Q: The target is a polyketide cyclase / dehydrase and lipid transport protein from Actinomycetes, possibly one domain of it: MTALDLADDTFVVAPPKVLAKRLGEQAFWRKCWPQVSLDSYQDRGLEGRRWYVNGEVTGSAELWLEPYGDGTVVHLFLRADPAPDKAKPRTVDKLRKRYTIALKDAVVGLKLELEAGRPPGVGRKG

The starting nanobody, numbered sequentially, is: QVQLVESGGGLVQAGGSLRLSCAASGSTVSDYSFGWYRQAPGKERELVAAILRYKPKRYYADSVKGRFTISRDNAKNTVYLQMNSLKPEDTAVYYCAAVDYETLEFYWGQGTQVTVSS

This is the structural model for those sequences.
Amino acid sequence: MTALDLADDTFVVAPPKVLAKRLGEQAFWRKCWPQVSLDSYQDRGLEGRRWYVNGEVTGSAELWLEPYGDGTVVHLFLRADPAPDKAKPRTVDKLRKRYTIALKDAVVGLKLELEAGRPPGVGRKG
Amino acid sequence: QVQLVESGGGLVQAGGSLRLSCAASGSTVSDYSFGWYRQAPGKERELVAAILRYKPKRYYADSVKGRFTISRDNAKNTVYLQMNSLKPEDTAVYYCAAVDYETLEFYWGQGTQVTVSS
């Protein structure tokens, strides 16, 4: 089990093809996790994508896009380890929190951008 | 459930300034990300500015960069949009929206009209 083993599941009212394009862009990941690079090794189209992750932590990331109702559940995973000299429990806890928070913020940013077309005063059910 | 009330809209001459307020109740603004949106007649609603819960960097649409500033005041439980150097093209109804990180639901205000005359 890697030191960082995190997942984020976020519903976005947008079709999978829009999300696959946005989450495939290097610019998104440079803003989300500036301390690593993501190198795509498998493009699954509308189903998602897999990357090797290198930098402050080393491992893999995965996107799985699940069509659901009028949108998509965006599943994002990071499984990675810091260098051995940075693998102490308190350092790992700080890294895990920073990567988790950054990922959630980045996907909520997509929600703000992509769900702008909803009518005023209409809440999402359920 | 957070409730949002926009205020501060009105009629202003081109080149002027307005500050929109988005007062929150029922929850604290520090628990949400916020977006200011605008919709002109016959146009789709667009994101103008956003402030994320954790990330310090703000988002601005290209059309408003350098003129508009989004901010959050936790003591007043309010999110602001400072609009400077207003242009007639900024005329729209402006809406505040919050996204709950736990439920991922959007909460919308009722909107405030901004009209910029030449």
């Amino acid at each position: 089990m890697t030191a960082l083993d995190l997942a984020d599941d976020t519903f976005v009212v947008a079709p999978p093809k829009v999300l696959a394009k946005r989450l495939g862009e290097q610019a998104f990941w440079r803003k989300c996790w500036p301390q690593v690079s993501l190198d795509s090794y498998q493009d699954r189209g509308l189903e998602g994508r897999r990357w090797y992750v290198n930098g402050e932590v080393t491992g893999s990331a995965e996107l799985w896009l699940e069509p659901y109702g009028d949108g998509t559940v965006v599943h994002l995973f990071l499984r990675a380890d810091p260098a051995p000299d940075k693998a102490k429990p308190r350092t790992v806890d700080k890294l895990r929190k920073r990567y988790t928070i950054a990922l959630k913020d980045a996907v909520v940013g997509l929600k703000l951008e992509l769900e702008a077309g909803r009518p005023p005063g209409v809440g999402r059910k359920g | 459930q957070v409730q949002l009330v926009e205020s501060g809209g009105g009629l202003v001459q081109a080149g002027g300034s307005l500050r929109l307020s988005c007062a929150a109740s029922g929850s604290t603004v520090s628990d949400y990300s916020f977006g200011w949106y605008r919709q002109a007649p016959g146009k789709e609603r667009e994101l103008v500015a956003a402030i994320l819960r954790y990330k310090p960097k703000r988002y601005y649409a290209d059309s408003v960069k350098g003129r508009f500033t989004i901010s959050r005041d936790n003591a007043k439980n309010t999110v602001y949009l400072q609009m400077n150097s207003l242009k007639p093209e900024d005329t729209a109804v402006y809406y505040c929206a919050a996204v709950d990180y736990e439920t991922l639901e959007f909460y919308w205000g009722q909107g405030t009209q901004v009209t910029v005359s030449s």

A: Every structure and binding effect described here is a computational prediction, not a measurement.

Q: What do the nanobody mutations Ser33→Val in CDR1 and Tyr54→Arg and Lys55→His in CDR2 do?

A: Ser33 grazes target Asp105, Val108 and Leu112. Tyr54 lies against target Ile101 and Asp105, while Lys55 hydrogen-bonds to the backbone of target Lys31. Both also bond to Asp105 through their backbones. The design is predicted to weaken binding greatly, and no reliable pose emerges. Losing the tyrosine's packing may contribute, but the mutations cannot be separated.

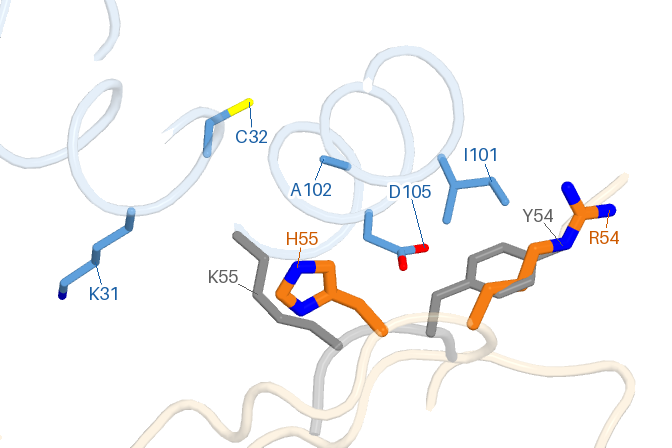
Tyr54→Arg and Lys55→His near target Lys31, Ile101 and Asp105, with old side chains gray, new ones orange and target residues blue. These views use one predicted model apiece and draw its polar contacts as dashes; a bond that most other predictions lack is treated as absent in the text.

Q: How about Arg53→Lys and Lys55→Leu, with Glu102→Asp in CDR3?

A: Arg53 only brushes target Asp105, Lys55 has the bonds just described, and Glu102 makes no lasting contact. Predicted affinity rises, and this becomes the baseline. Leu55 keeps the backbone bond to Asp105 and settles against target Ile101 and Ala102, while nanobody Leu104 shifts its packing from target Lys111 to Phe11. Matching leucine to a nonpolar patch of helix probably helps, as the other two mutated positions gain no contacts.

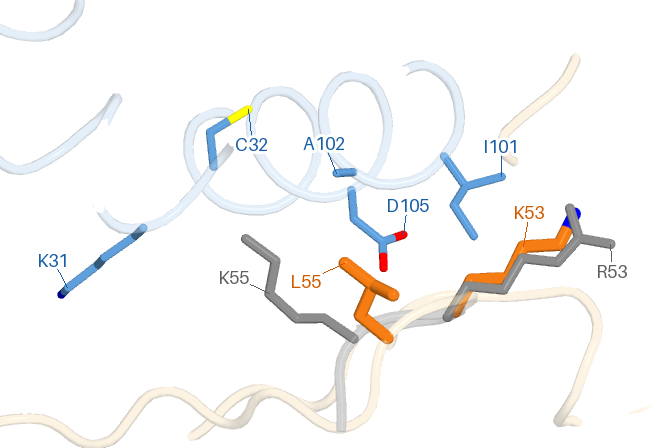
Lys55→Leu and Arg53→Lys beside target Lys31, Ile101, Ala102 and Asp105.

Q: And Leu52→His, Lys57→Val and Leu104→Ser?

A: In CDR2, Leu52 rests on target Asp105, and Lys57 bonds to the backbone of target Lys31. In CDR3, Leu104 covers target strand residues Thr10 and Phe11, and its backbone bonds to target Lys111. The combination is computed to be strongly unfavorable, leaving no trustworthy pose. Valine cannot make a side-chain hydrogen bond and serine offers little packing surface, so several supports may go at once.

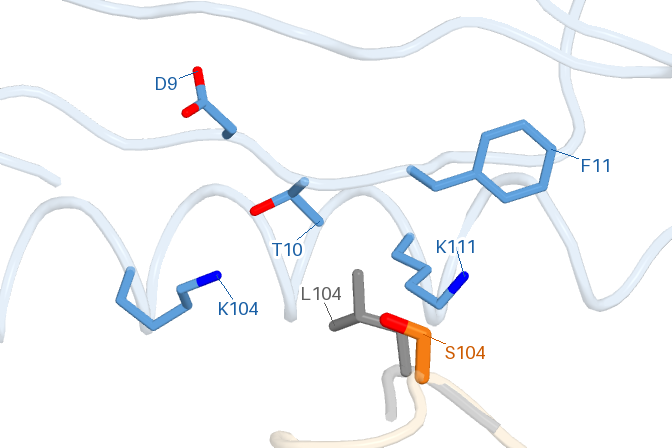
Leu104→Ser near target Thr10, Phe11, Lys104 and Lys111.

Q: What happens with Phe34→Val and Lys53→Arg?

A: Phe34, in CDR1, skims target Leu112, and Lys53 skims target Asp105. Predicted binding is essentially unchanged, so the baseline stays. Val34 has no stable contact and Arg53 remains marginal, suggesting that neither side chain contributes much.

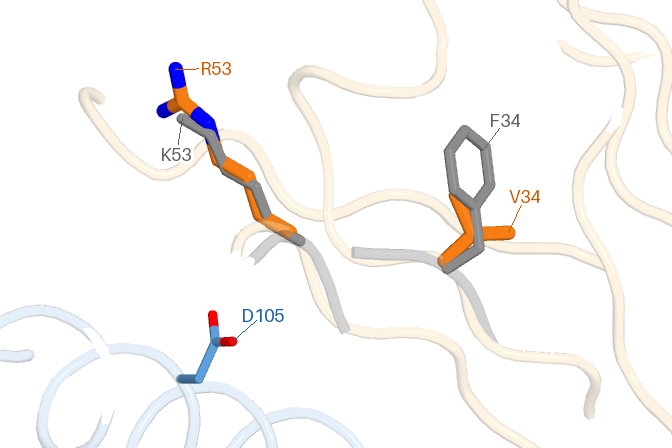
Lys53→Arg and Phe34→Val, with target Asp105.

Q: What about Phe34→Tyr, Tyr54→Trp and Phe106→Trp?

A: Phe34 has its light touch on target Leu112, and Tyr54 packs against target Ile101 and Asp105. Phe106, in CDR3, meets target Lys111, Leu112 and Glu115. This design is predicted to bind more weakly. All three positions keep their contacts, and Trp106 even adds a hydrogen bond to Glu115, so the contacts do not explain the decline.

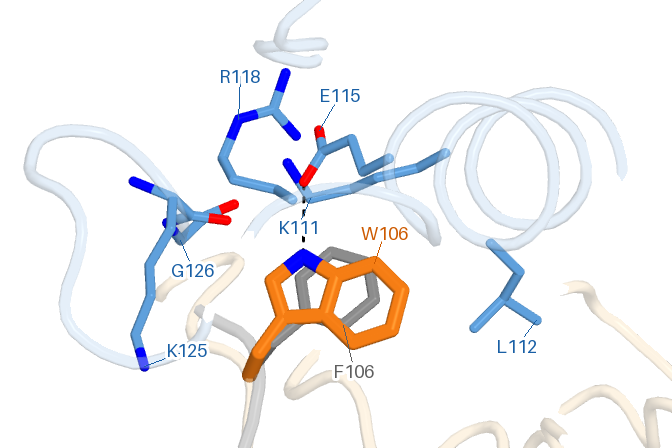
Phe106→Trp among target Lys111, Leu112, Glu115 and Arg118.

Q: How do Tyr54→Arg, Tyr101→Asp and Leu104→Ile fare?

A: Tyr54 sits on target Ile101 and Asp105, and Leu104 on target Thr10 and Phe11. Tyr101, in CDR3, lies along target Lys104 and Val108 and hydrogen-bonds to Asp105. Predicted affinity falls sharply, with no dependable pose. Two aromatic contacts are removed, and the new aspartate could be repelled by target Asp105.

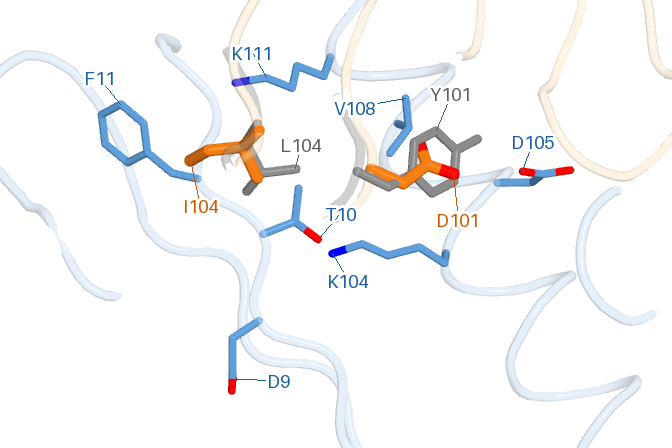
Leu104→Ile and Tyr101→Asp, overlaid on the baseline pose near target Phe11, Lys104, Asp105 and Val108.

Q: What comes of Gly35→Leu and Leu52→Tyr?

A: Gly35, in CDR1, is just within reach of target Leu112, and Leu52 leans on target Asp105. The pair is predicted to impair binding severely, and the model cannot place the nanobody with confidence. Both side chains grow, so crowding against the helix is plausible.

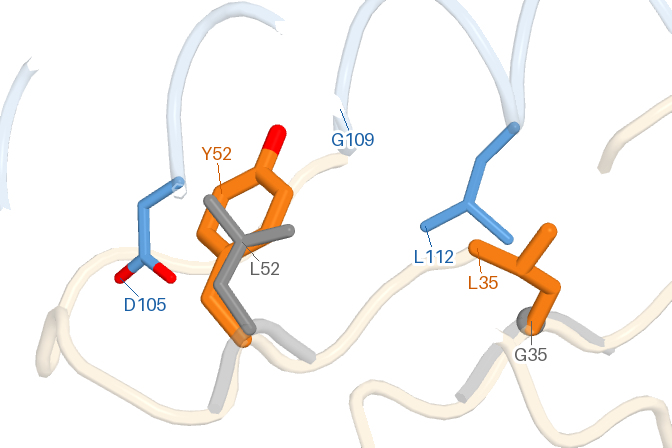
Leu52→Tyr and Gly35→Leu, overlaid on the baseline pose beside target Asp105, Gly109 and Leu112.

Q: And Tyr101→Gly with Leu104→Ile?

A: Tyr101 engages target Lys104, Asp105 and Val108, while Leu104 packs on target Thr10 and Phe11. The change is computed to be unfavorable. Gly101 loses the hydrogen bond and most of the packing, and Ile104 leaves the strand for target Lys111. Those losses probably outweigh small gains elsewhere, such as nanobody Tyr37 packing against target Leu112.

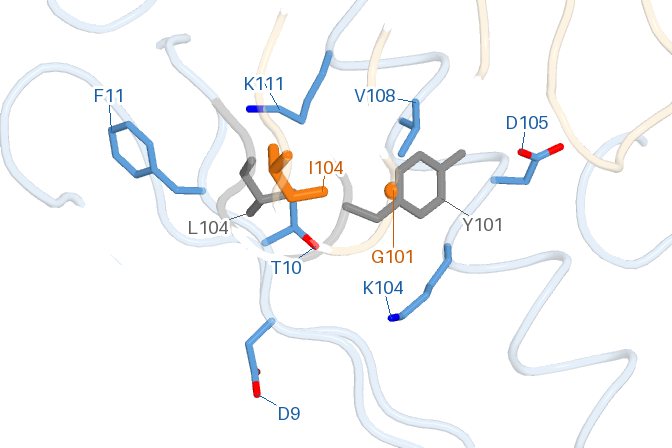
Leu104→Ile and Tyr101→Gly near target Thr10, Phe11, Asp105, Val108 and Lys111.

Q: What do Tyr54→Ile, Tyr101→Met and Leu104→Val do?

A: The two tyrosines flank target Asp105, and Leu104 reaches the target strand. The design is predicted to bind far more weakly and has no convincing pose. All three replacements are hydrophobic, which suggests that nonpolar character alone cannot stand in for the rings' shape or Tyr101's hydroxyl.

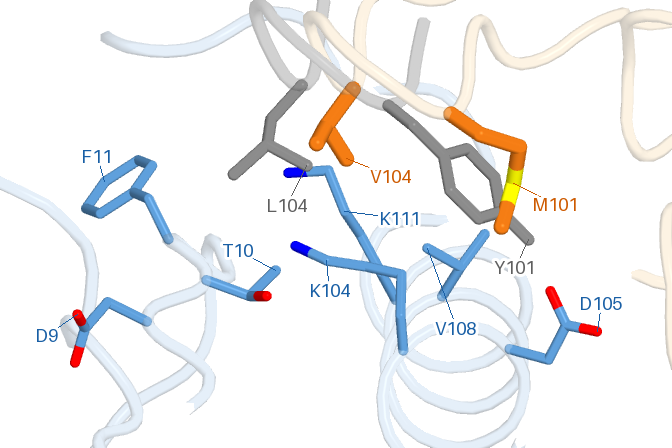
Leu104→Val and Tyr101→Met near target Thr10, Phe11, Lys104 and Asp105.

Q: How about Leu104→Glu and Phe106→Leu?

A: Leu104 packs against target Thr10 and Phe11, and Phe106 against target Lys111, Leu112 and Glu115. The pair is predicted to strengthen binding and becomes the baseline. Glu104 keeps leucine's contacts, adding a hydrogen bond to the Phe11 backbone and a salt bridge to target Lys104. Leu106 gives up Leu112, which nanobody Tyr37 now packs against. Glutamate likely suits this site because its methylenes pack while its carboxylate finds polar partners, though Leu106 may share the credit.

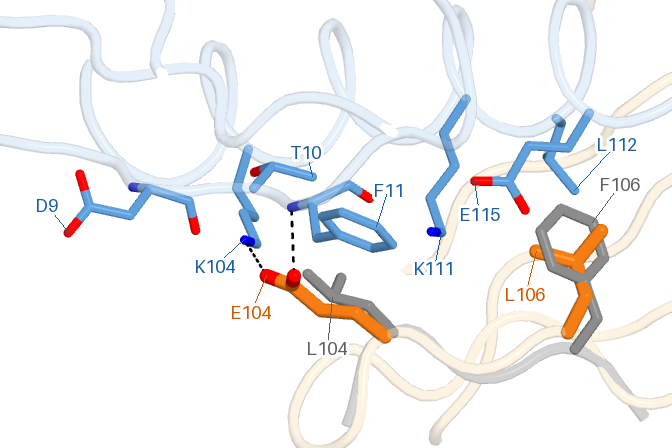
Leu104→Glu and Phe106→Leu with target Thr10, Phe11, Lys104, Lys111 and Glu115.

Q: What happens with Ala50→Tyr, Leu52→Tyr and Leu106→Ile?

A: Ala50, in CDR2, grazes target Leu112. Leu52 contacts target Asp105, and Leu106 contacts target Lys111 and Glu115. Predicted affinity falls steeply, and the pose becomes uncertain. Two added rings may not fit against the helix, in keeping with the earlier designs that put a ring at position 52.

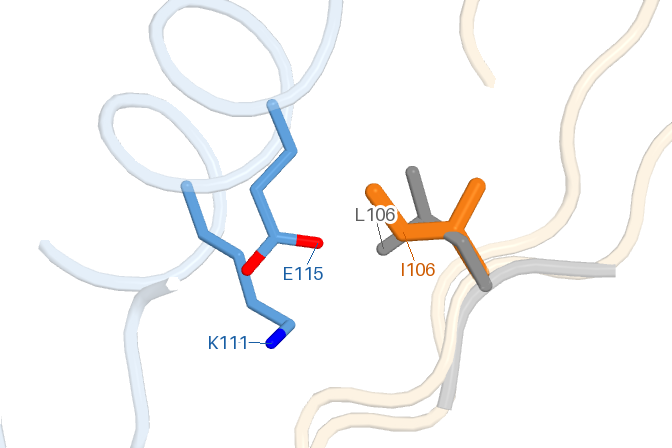
Leu106→Ile, overlaid on the baseline pose beside target Lys111 and Glu115.

Q: And Phe34→Tyr with Gly35→Leu?

A: Both original residues make only glancing contact with target Leu112. These mutations are predicted to weaken binding drastically, with no reliable pose. Tyr34 keeps a pose in an earlier design, whereas neither design with Leu35 does, so bulk at position 35 is the likelier cause.

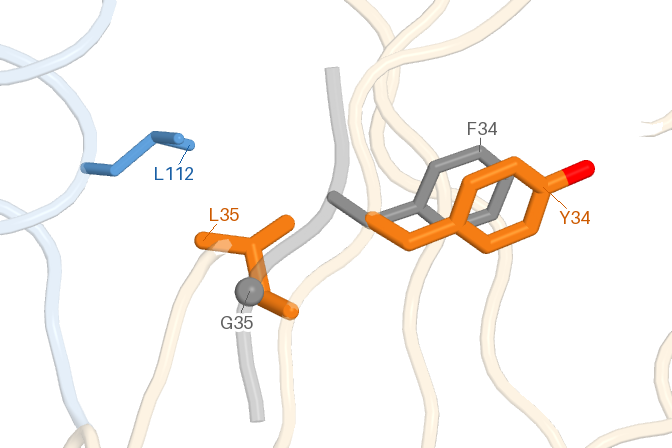
Gly35→Leu and Phe34→Tyr near target Leu112.

Q: What about Leu106→Lys and Tyr107→Phe in CDR3?

A: Leu106 lies against target Lys111 and Glu115, while Tyr107 has no persistent contact. The mutations are predicted to impair binding. Lys106 trades its packing for a hydrogen bond to the Glu115 backbone, Phe107 stays clear, and nanobody Glu104 gains a salt bridge to target Arg124. The lost packing may be worth more than these polar gains.

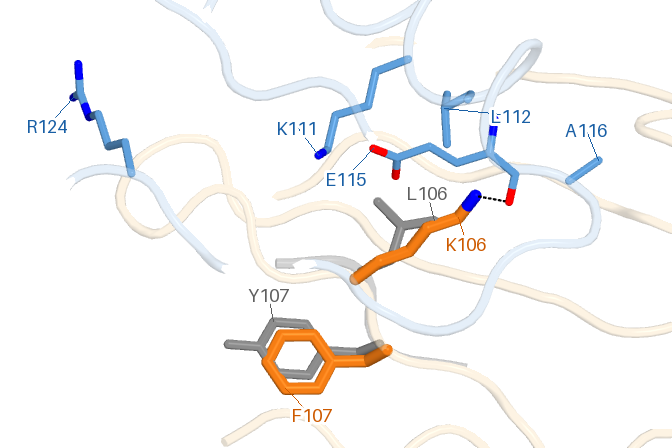
Leu106→Lys and Tyr107→Phe near target Lys111, Glu115 and Arg124.

Q: How do Leu52→Met and Pro56→Gly in CDR2 fare?

A: Leu52 packs only against target Asp105, and Pro56 has no regular partner. This design is predicted to bind more tightly and becomes the baseline. Met52 stretches across target Asp105, Val108, Gly109 and Leu112. Gly56 brushes Asp105, and nanobody Tyr54 adds packing on target Lys104. Slender, flexible methionine probably follows the helix where rings cannot, although glycine may also help by relaxing the loop.

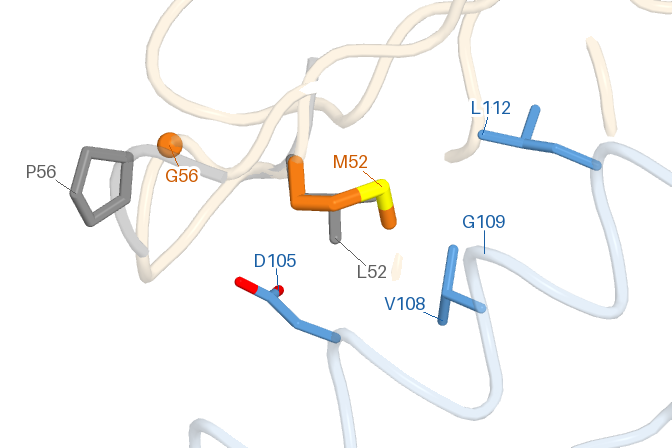
Leu52→Met and Pro56→Gly along target Asp105, Val108, Gly109 and Leu112.

Q: What do Phe34→Leu and Gly35→Pro do?

A: Phe34 and Gly35 each sit at the fringe of target Leu112. Predicted affinity falls. Leu34 loses touch, and Pro35 packs against Leu112, but nanobody Tyr37 and Met52 stop doing so, and nanobody Val99 loses target Val108. Despite new contacts with target Lys31 and Lys111, proline seems to disturb the packing around it.

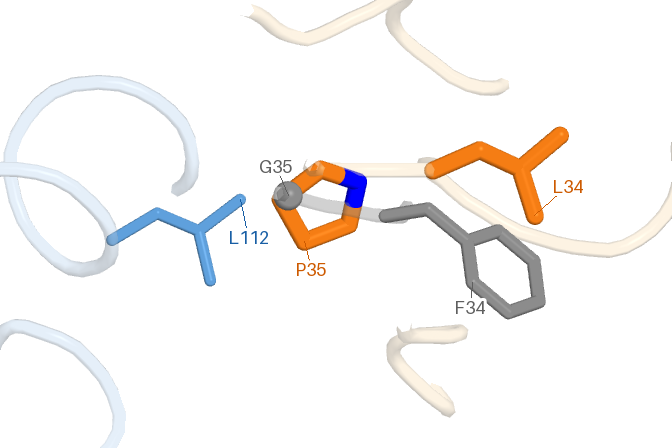
Gly35→Pro and Phe34→Leu beside target Leu112.

Q: Which design is best overall?

A: It is the baseline carrying Leu52→Met, Arg53→Lys, Lys55→Leu, Pro56→Gly, Glu102→Asp, Leu104→Glu and Phe106→Leu. It is predicted to bind far more tightly than the starting nanobody, with a confidently modelled interface: QVQLVESGGGLVQAGGSLRLSCAASGSTVSDYSFGWYRQAPGKERELVAAIMKYLGKRYYADSVKGRFTISRDNAKNTVYLQMNSLKPEDTAVYYCAAVDYDTEELYWGQGTQVTVSS

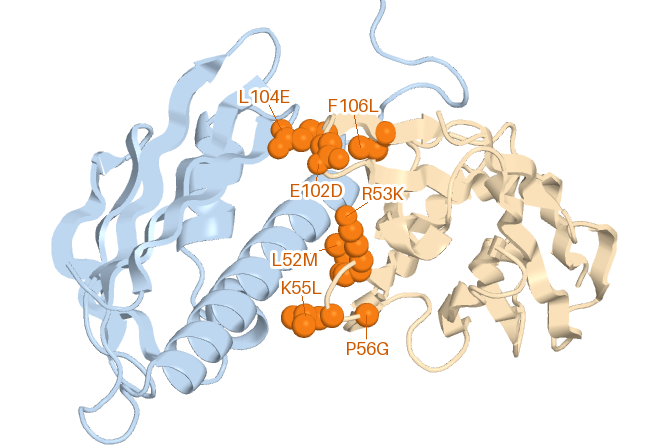
The whole final complex, with the target pale blue, the nanobody pale orange and side chains that differ from the start as orange spheres.

Q: What does this target want from a binder?

A: The predictions favor close packing along the target helix from Ile101 to Glu115. On the nanobody, that means flexible Met52, nonpolar Leu55 and Leu106, and tyrosines at 54 and 101, the latter hydrogen-bonding to target Asp105. They also favor an acidic side chain at 104 long enough to link the target's Phe11 backbone and Lys104.

Unchanged nanobody residues complete the interface. Tyr37, Leu47 and Val99 surround target Leu112, Lys57 bonds to target Lys31, and framework Arg45 and Tyr95 meet the target loop from Ala116 to Pro120.

The predictions argue against replacing Gly35 or either of the tyrosines at 54 and 101, and against rings at 50 or 52, lysine at 106, and serine, valine or isoleucine at 104. Because every design combines mutations, these single-position preferences remain inferences.